# Mutating a minibinder against an Orc1-like AAA ATPase domain-containing protein

The target was an Orc1-like AAA ATPase domain-containing protein from Ustilaginomycotina.

Target sequence, possibly a single domain: MSGASSNLTERMDLPGHEQTRQFVQQTGAATFTLDGERGTGKSQLCAQQADGRFTCVEIALEAKSLFSTMQSLNFFCTLPQDPAKTHINCQRIPSS

Starting binder sequence: SKREVLNDMKNQLKMAIYFFGGEDMSDEDKELLKNWFRMLARMTAKRHPEYADVIEEFKRETLERIDELIKEFASQ

Predicted complex (target, then binder):
């Protein structure tokens, strides 16, 4: 049985994870989009407000890490059906 | 239709495998993929309760063969 590596814990403690948590809390949005170019270490996270406004922030995480962070915050993320599109949609999972 | 629902789930899985790094996925990423797919099945069954049994079977079969599917989809 392999133990958890320190990298796993350090990834959850990265400033980008905290930035994401704060942004989700501050906007209170139920729907977000994320997009990021592989290898850049940065992604854009946009909150879609109920009135249709977008609020966007740059997060210092690769898109894969941001995807994982959003899931840890109780969001379900889906990928675009169209291969020409790169944005990922994340929706808050309703509790019961 | 049933076929369209299952095809959508398959396409989502294909894109997710590619997004998470294909054959180069870490064990952590693979577990995230599997947990995500379980949630996809749950959400899809809520949207299409008439297909819940078929969706559950598809989920079970997919998870059993996830390593094979990763190789298959990563080569595309």
């Amino acid at each position: 049985m392999s133990g958890a590596s320190s990298n796993l814990t350090e990834r959850m403690d990265l400033p980008g994870h905290e930035q994401t948590r704060q942004f989700v809390q501050q906007t209170g949005a139920a729907t977000f989009t994320l997009d990021g170019e592989r290898g850049t270490g940065k992604s854009q996270l946009c909150a879609q407000q109920a009135d249709g406004r977008f609020t966007c922030v740059e997060i210092a995480l690769e898109a894969k890490s941001l995807f994982s962070t959003m899931q840890s915050l109780n969001f379900f993320c889906t990928l675009p059906q169209d291969p020409a599109k790169t944005h990922i949609n994340c929706q808050r999972i309703p509790s019961s | 239709s049933k076929r369209e629902v299952l095809n959508d789930m398959k396409n989502q899985l294909k894109m997710a495998i590619y997004f998470f790094g294909g054959e180069d996925m870490s064990d952590e990423d693979k577990e995230l993929l599997k947990n995500w797919f379980r949630m996809l099945a749950r959400m899809t069954a809520k949207r299409h309760p008439e297909y819940a049994d078929v969706i559950e079977e598809f989920k079970r079969e997919t998870l059993e063969r996830i390593d094979e599917l990763i190789k298959e989809f990563a080569s595309q």

All structures and binding effects described here were computed, and experiments would be needed to confirm them.

## 1. A16T

The mutation A16T was predicted to be helpful, and this variant replaced the starting design as the reference, the best design so far and the basis for further mutations and comparisons. In the binder's first helix, alanine and threonine alike only grazed target L79, while the neighboring binder M15 lost its contact with that leucine. These contacts did not explain the gain.

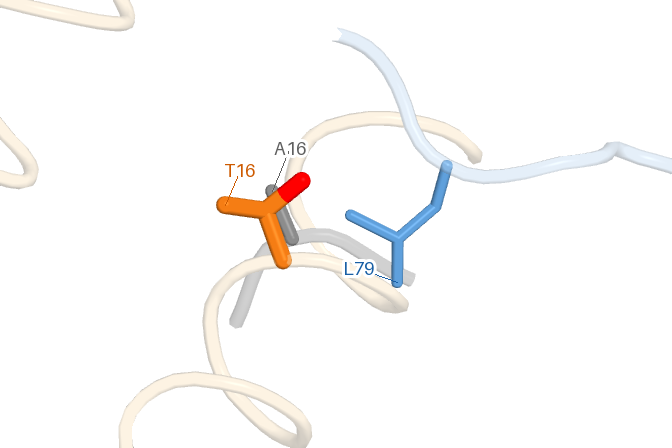
A16T beside target L79, with the old side chain in gray, the new one in orange and the target in blue. In every panel, a dashed line is a polar contact in that particular model; the discussion ignores those that don't recur across predictions.

## 2. Q12F, W36L and M39K

The calculation strongly disfavored the combination of Q12F, W36L and M39K, and the reference stood. The variant could not be placed reliably on the target, so only the old contacts offered clues. Binder Q12 and W36 had formed hydrogen bonds to the target backbone at L79 and C77, respectively. W36 had also rested against target F67, Q71 and F76, and binder M39 against target F76 and I93.

Phenylalanine and leucine side chains cannot make those hydrogen bonds, and lysine brings charge to a nonpolar patch. Any of these changes could have contributed.

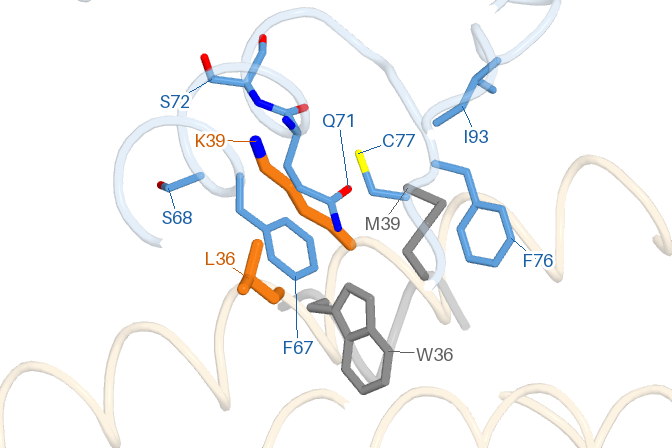
W36L and M39K with target residues including F67, Q71, F76, C77 and I93.

## 3. M15L and F20L

Together, M15L and F20L were favored by the calculation, and both entered the reference. In the binder's first helix, M15 had leaned on target Q81, whereas L15 reached target L79 as well. Binder F20 had lain against target K64 and F67; L20 kept the K64 contact and added a hydrogen bond to it through its own backbone. Better nonpolar coverage of L79 or a closer approach to K64 may have helped, but the two effects were not separated.

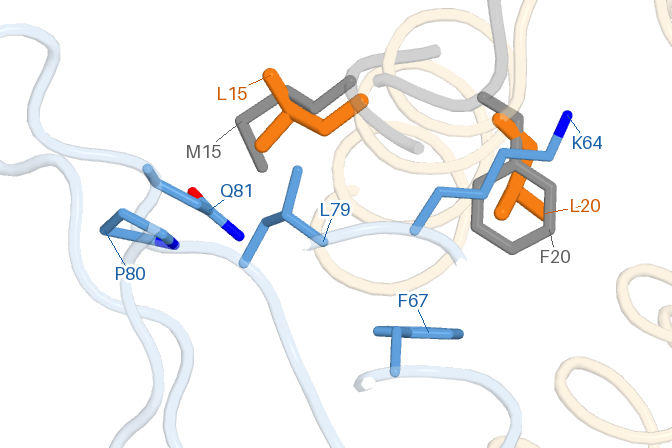
M15L and F20L with target K64, F67, L79, P80 and Q81.

## 4. Y18L, F37L and L40M

The set Y18L, F37L and L40M was predicted to be helpful and was carried into the new reference. Binder position 18 gave up a marginal contact with target R38, and position 37 had no persistent target contact before or after. In the second helix, M40 met target F76 as L40 had done, while binder M39 gained a contact with target Q71 and binder M43 with target I93. A flexible methionine may have let this helix settle more closely, although the other mutations could also have acted through the binder's fold.

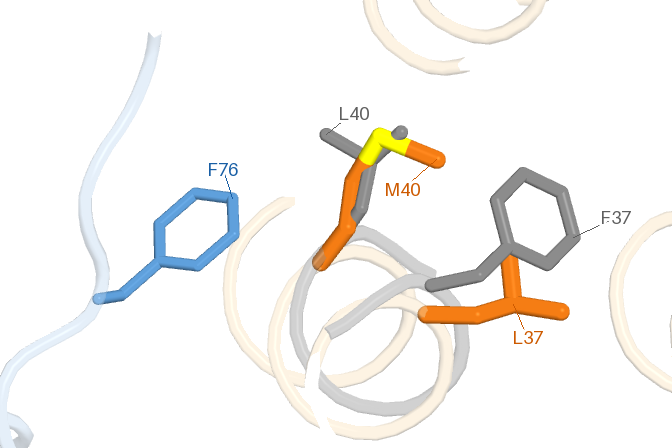
L40M and F37L shown with target F76.

## 5. D8E and E28D

D8E with E28D was predicted to be harmless but brought no gain, so neither was kept. Binder D8 had formed a hydrogen bond to target Q81, which the longer glutamate only brushed. Binder position 28 made no lasting target contact with either acid. The bond to Q81 therefore appeared to contribute little.

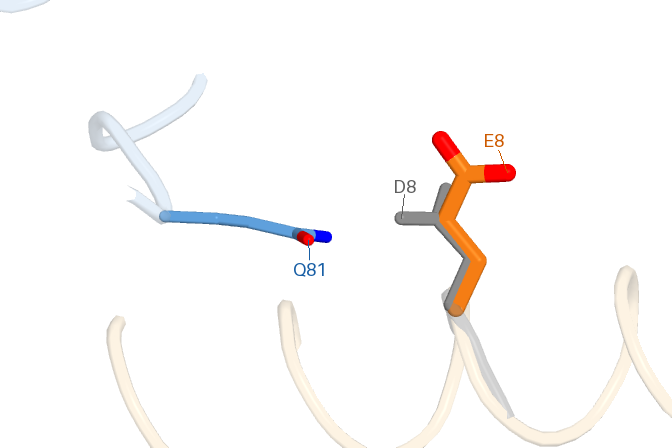
D8E beside target Q81.

## 6. K46I

The calculation neither favored nor disfavored K46I, and the reference was unchanged. In the binder's second helix, lysine had skimmed target P94, and isoleucine sat more fully against it. A nonpolar side chain is a reasonable partner for a proline ring, but the closer fit gave no predicted advantage.

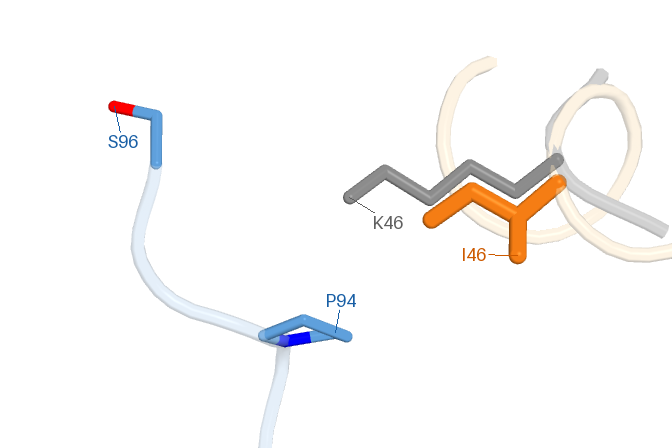
K46I with target P94 and S96.

## 7. M40Q

M40Q was predicted to be harmless, without improving on the reference, which kept methionine. Both side chains lay against target F76. Glutamine is polar but resembles methionine in length and flexibility, which suggested that reach and shape mattered more at this binder position than strict hydrophobicity.

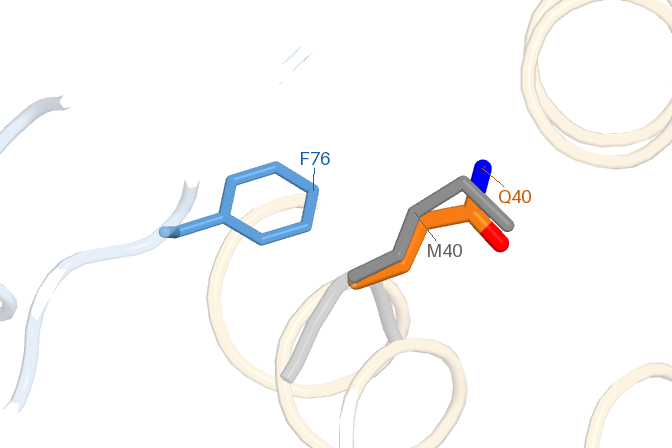
M40Q beside target F76.

## 8. Q12K and R42D

Pairing Q12K with R42D left the prediction essentially unchanged, and the variant was set aside. Binder K12 preserved the glutamine's contact with target T78 but not its hydrogen bond to the backbone of target L79. Binder D42 lost the arginine's bond to the backbone of target P94, and the backbone bond from binder L20 to target K64 also disappeared. These bonds seemed dispensable, perhaps because water could satisfy the same groups.

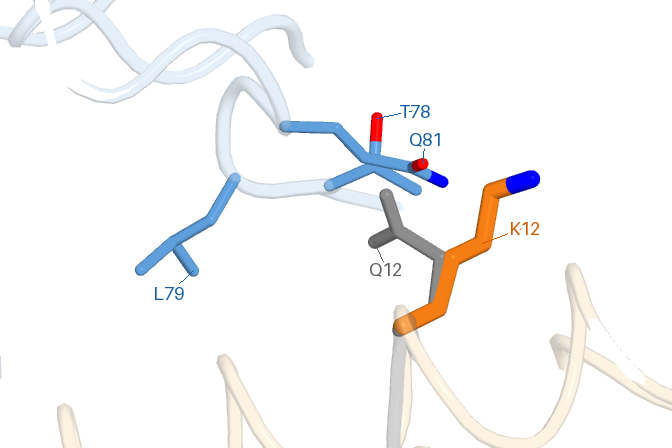
Q12K with target T78, L79 and Q81.

## 9. M9L and M43Q

The variant carrying M9L and M43Q was disfavored by the calculation and was dropped. Binder position 9 had no stable target contact in either form. Binder M43 had spanned target F76 and I93, whereas glutamine retained only F76. Elsewhere, binder L20 and L32 lost their backbone hydrogen bonds to the target, while D29, L32 and W36 gained packing contacts.

Uncovering the nonpolar target I93 was a plausible cause, though an effect of M9L on the binder's fold could not be excluded.

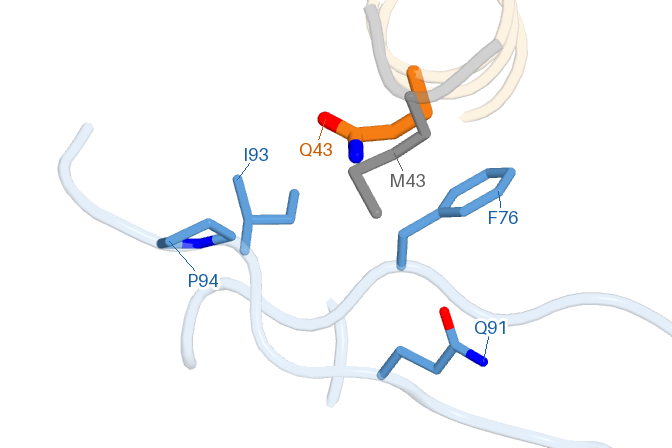
M43Q with target F76, Q91, I93 and P94.

## 10. E28Y and M39H

E28Y and M39H were jointly predicted to be harmless, with no benefit to carry forward. Binder Y28 made a new hydrogen bond to target S68, and H39 met the same target residues as methionine had: Q71, F76 and I93. Histidine, which is often uncharged, apparently could cover this mixed surface, unless the new bond masked a cost.

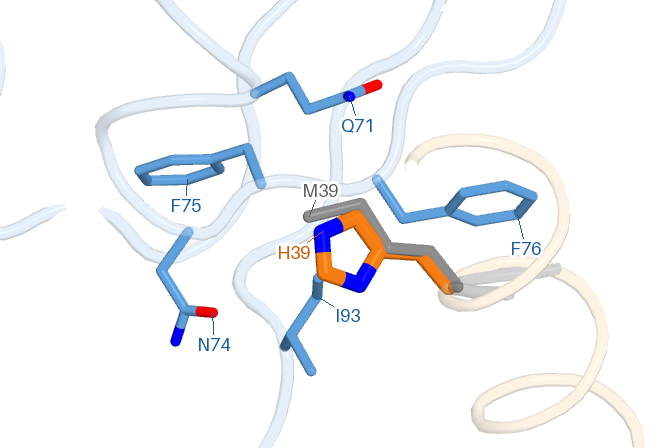
M39H with target Q71, N74, F75, F76 and I93.

## 11. T16A, L20F and M40L

Restoring three starting residues through T16A, L20F and M40L was predicted to be very harmful, and the reference was retained. Binder A16 lost a faint contact with target F67. Binder F20 still met target K64 and F67 but lacked the backbone hydrogen bond, and L40 still met target F76. Beyond the mutated sites, binder L32 lost its hold on target Q71, and binder W36 came away from target F76.

Because the bond at position 20 had vanished without penalty in variant 8, a wider shift in how the helices sat was the likelier explanation. No single mutation could be blamed.

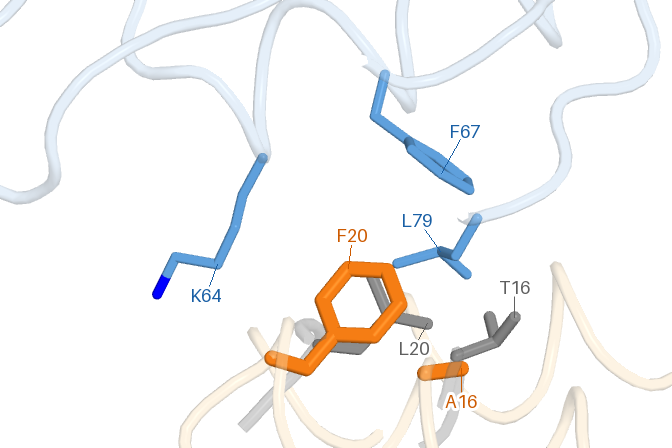
L20F and T16A with target K64, F67 and L79.

## 12. N11Q

The calculation was indifferent to N11Q, which was not adopted. Binder N11 had made no persistent target contact, while glutamine, longer by a methylene group, reached target Q81. As with K46I, an added contact at the edge of the site did not translate into a predicted gain.

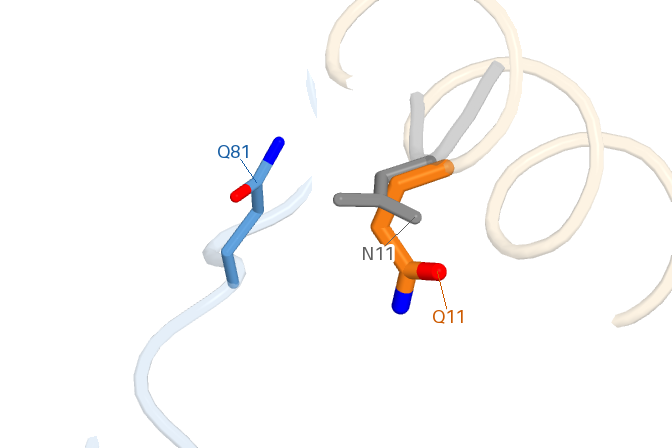
N11Q beside target Q81.

## 13. F19I, L32N and M39K

In combination, F19I, L32N and M39K were heavily disfavored by the calculation and were discarded. Binder F19 had nestled among target A63, K64, F67, L79 and I88, but isoleucine reached only I88. Binder N32 merely skimmed target S68 and Q71, where leucine had fitted closely and made a backbone hydrogen bond to Q71. Binder K39 stayed against target F76 and I93 and bonded to the backbone of Q71.

New contacts from binder T16 and W36 did not compensate. Underfilling the largely nonpolar pocket at position 19 was a likely cause, with possible contributions from the other mutations.

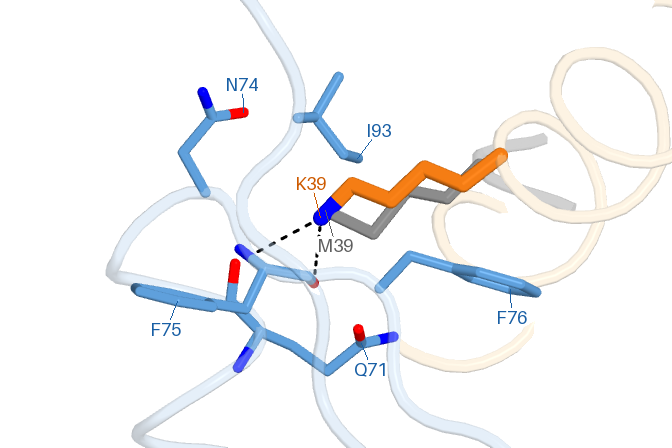
M39K with target Q71, N74, F75, F76 and I93.

## 14. E28D

On its own, E28D was predicted to be harmless and no better than the reference, so E28 stayed. Neither acid engaged the target consistently, and shortening this binder side chain had no evident interaction to disturb.

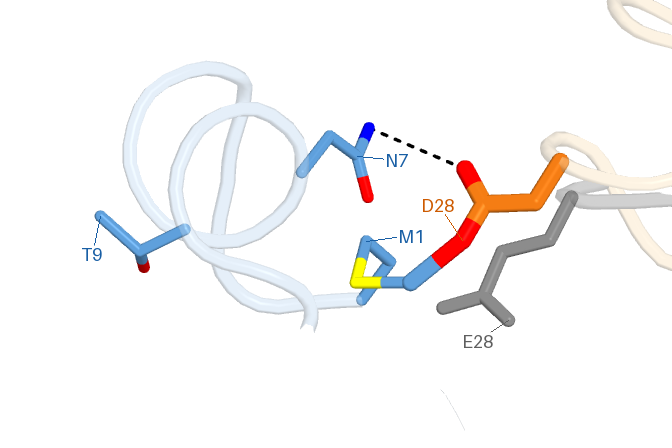
E28D shown with target M1, N7 and T9.

## 15. D29G

D29G made no appreciable difference to the calculation and was not retained. Glycine removed the salt bridge between binder D29 and target K64. Binder L20 also lost its backbone bond to K64 and its contact with target F67, which binder L32 now touched. The charge pair appeared to be optional, as salt bridges exposed to water often are.

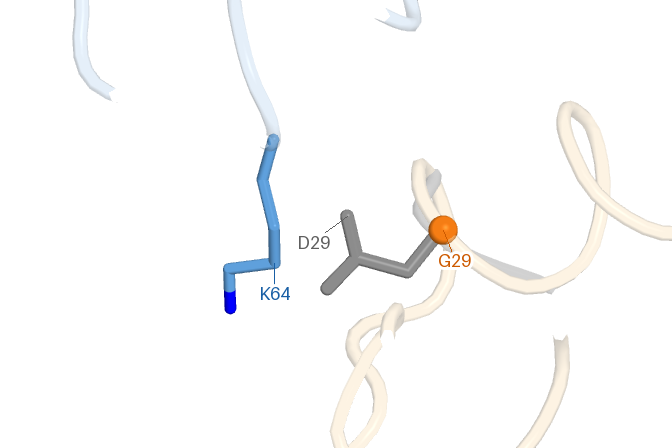
D29G beside target K64.

## 16. D8E

Taken alone, D8E was predicted to be harmless but offered no improvement, and the reference kept D8. The hydrogen bond to target Q81 again gave way to a glancing contact. Together with variant 14, this indicated that the neutral result of variant 5 had not concealed opposing effects.

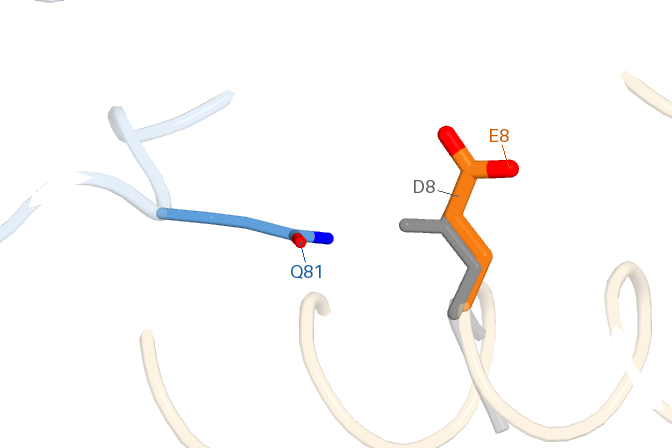
D8E shown with target Q81.

## 17. F19N

The single mutation F19N was predicted to be severely harmful and was rejected. Of the target pocket formed by A63, K64, F67, L79 and I88, asparagine contacted only L79. Binder L20 also lost its backbone bond to target K64, while binder L32 gained a contact with target F67.

Here the loss could be assigned to position 19. A small polar amide presumably could not replace the nonpolar surface buried by a phenyl ring. The reduced reach of isoleucine in variant 13 suggested that size and shape mattered as well.

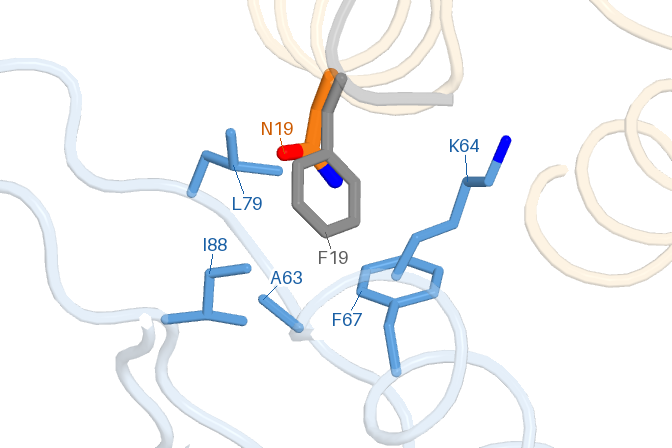
F19N with target A63, K64, F67, L79 and I88.

## 18. L32H and N35S

The calculation disfavored L32H with N35S, leaving the reference in place. Binder H32 lay against target S68 and formed a hydrogen bond to it, but lost the leucine's packing and backbone bond with target Q71. Binder S35 also lost the asparagine's light touch on Q71. Withdrawal from Q71 may have outweighed the new bond, though neither mutation was tested alone.

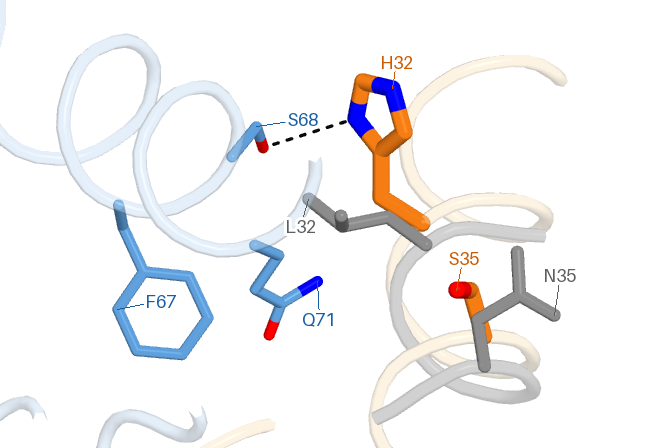
L32H and N35S with target F67, S68 and Q71.

## The final design

The best design overall was variant 4, which carried M15L, A16T, Y18L, F20L, F37L and L40M. The calculation strongly favored it over the starting design, and its interface was modelled with confidence.

Final binder sequence: SKREVLNDMKNQLKLTILFLGGEDMSDEDKELLKNWLRMMARMTAKRHPEYADVIEEFKRETLERIDELIKEFASQ

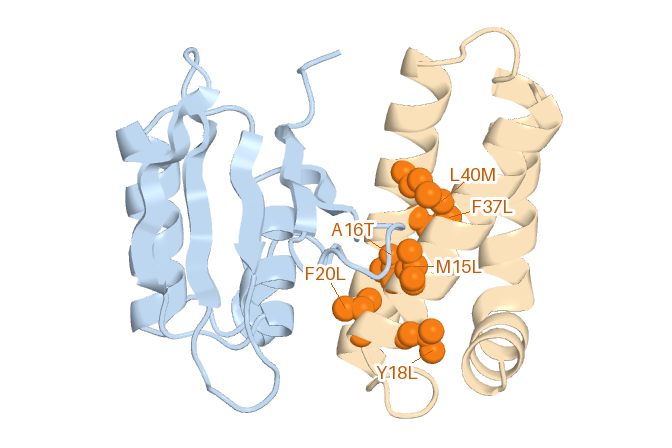
The final complex, with the target in pale blue, the binder in pale orange and the side chains that differ from the start as orange spheres.

## What the target wanted from a binder

The predictions favored close, mostly nonpolar packing from two binder helices. On the first, the clearest requirement was a large hydrophobic side chain, phenylalanine, at position 19, filling the pocket of target A63, K64, F67, L79 and I88. Around it, threonine was favored at 16, and leucines were favored as a pair at 15 and 20.

On the second helix, the favored arrangement placed binder L32 against target S68 and Q71, and binder W36 against target F67 and F76 with a hydrogen bond to the C77 backbone. Binder methionines 39, 40 and 43 together covered target F76 and I93. Support for these choices came from combined mutations, and there was some latitude: glutamine was tolerated at 40, as was histidine at 39 alongside E28Y.

Polar contacts from binder positions 8, 12, 29 and 42 appeared dispensable in the variants that were tolerated, and added contacts at 11, 28 and 46 brought no predicted gain. The predictions argued most directly against a small polar residue at 19. Less certainly, they argued against polar replacements at 32 and 43, a smaller residue at 36, lysine at 39, and a joint return to the starting residues at 16, 20 and 40.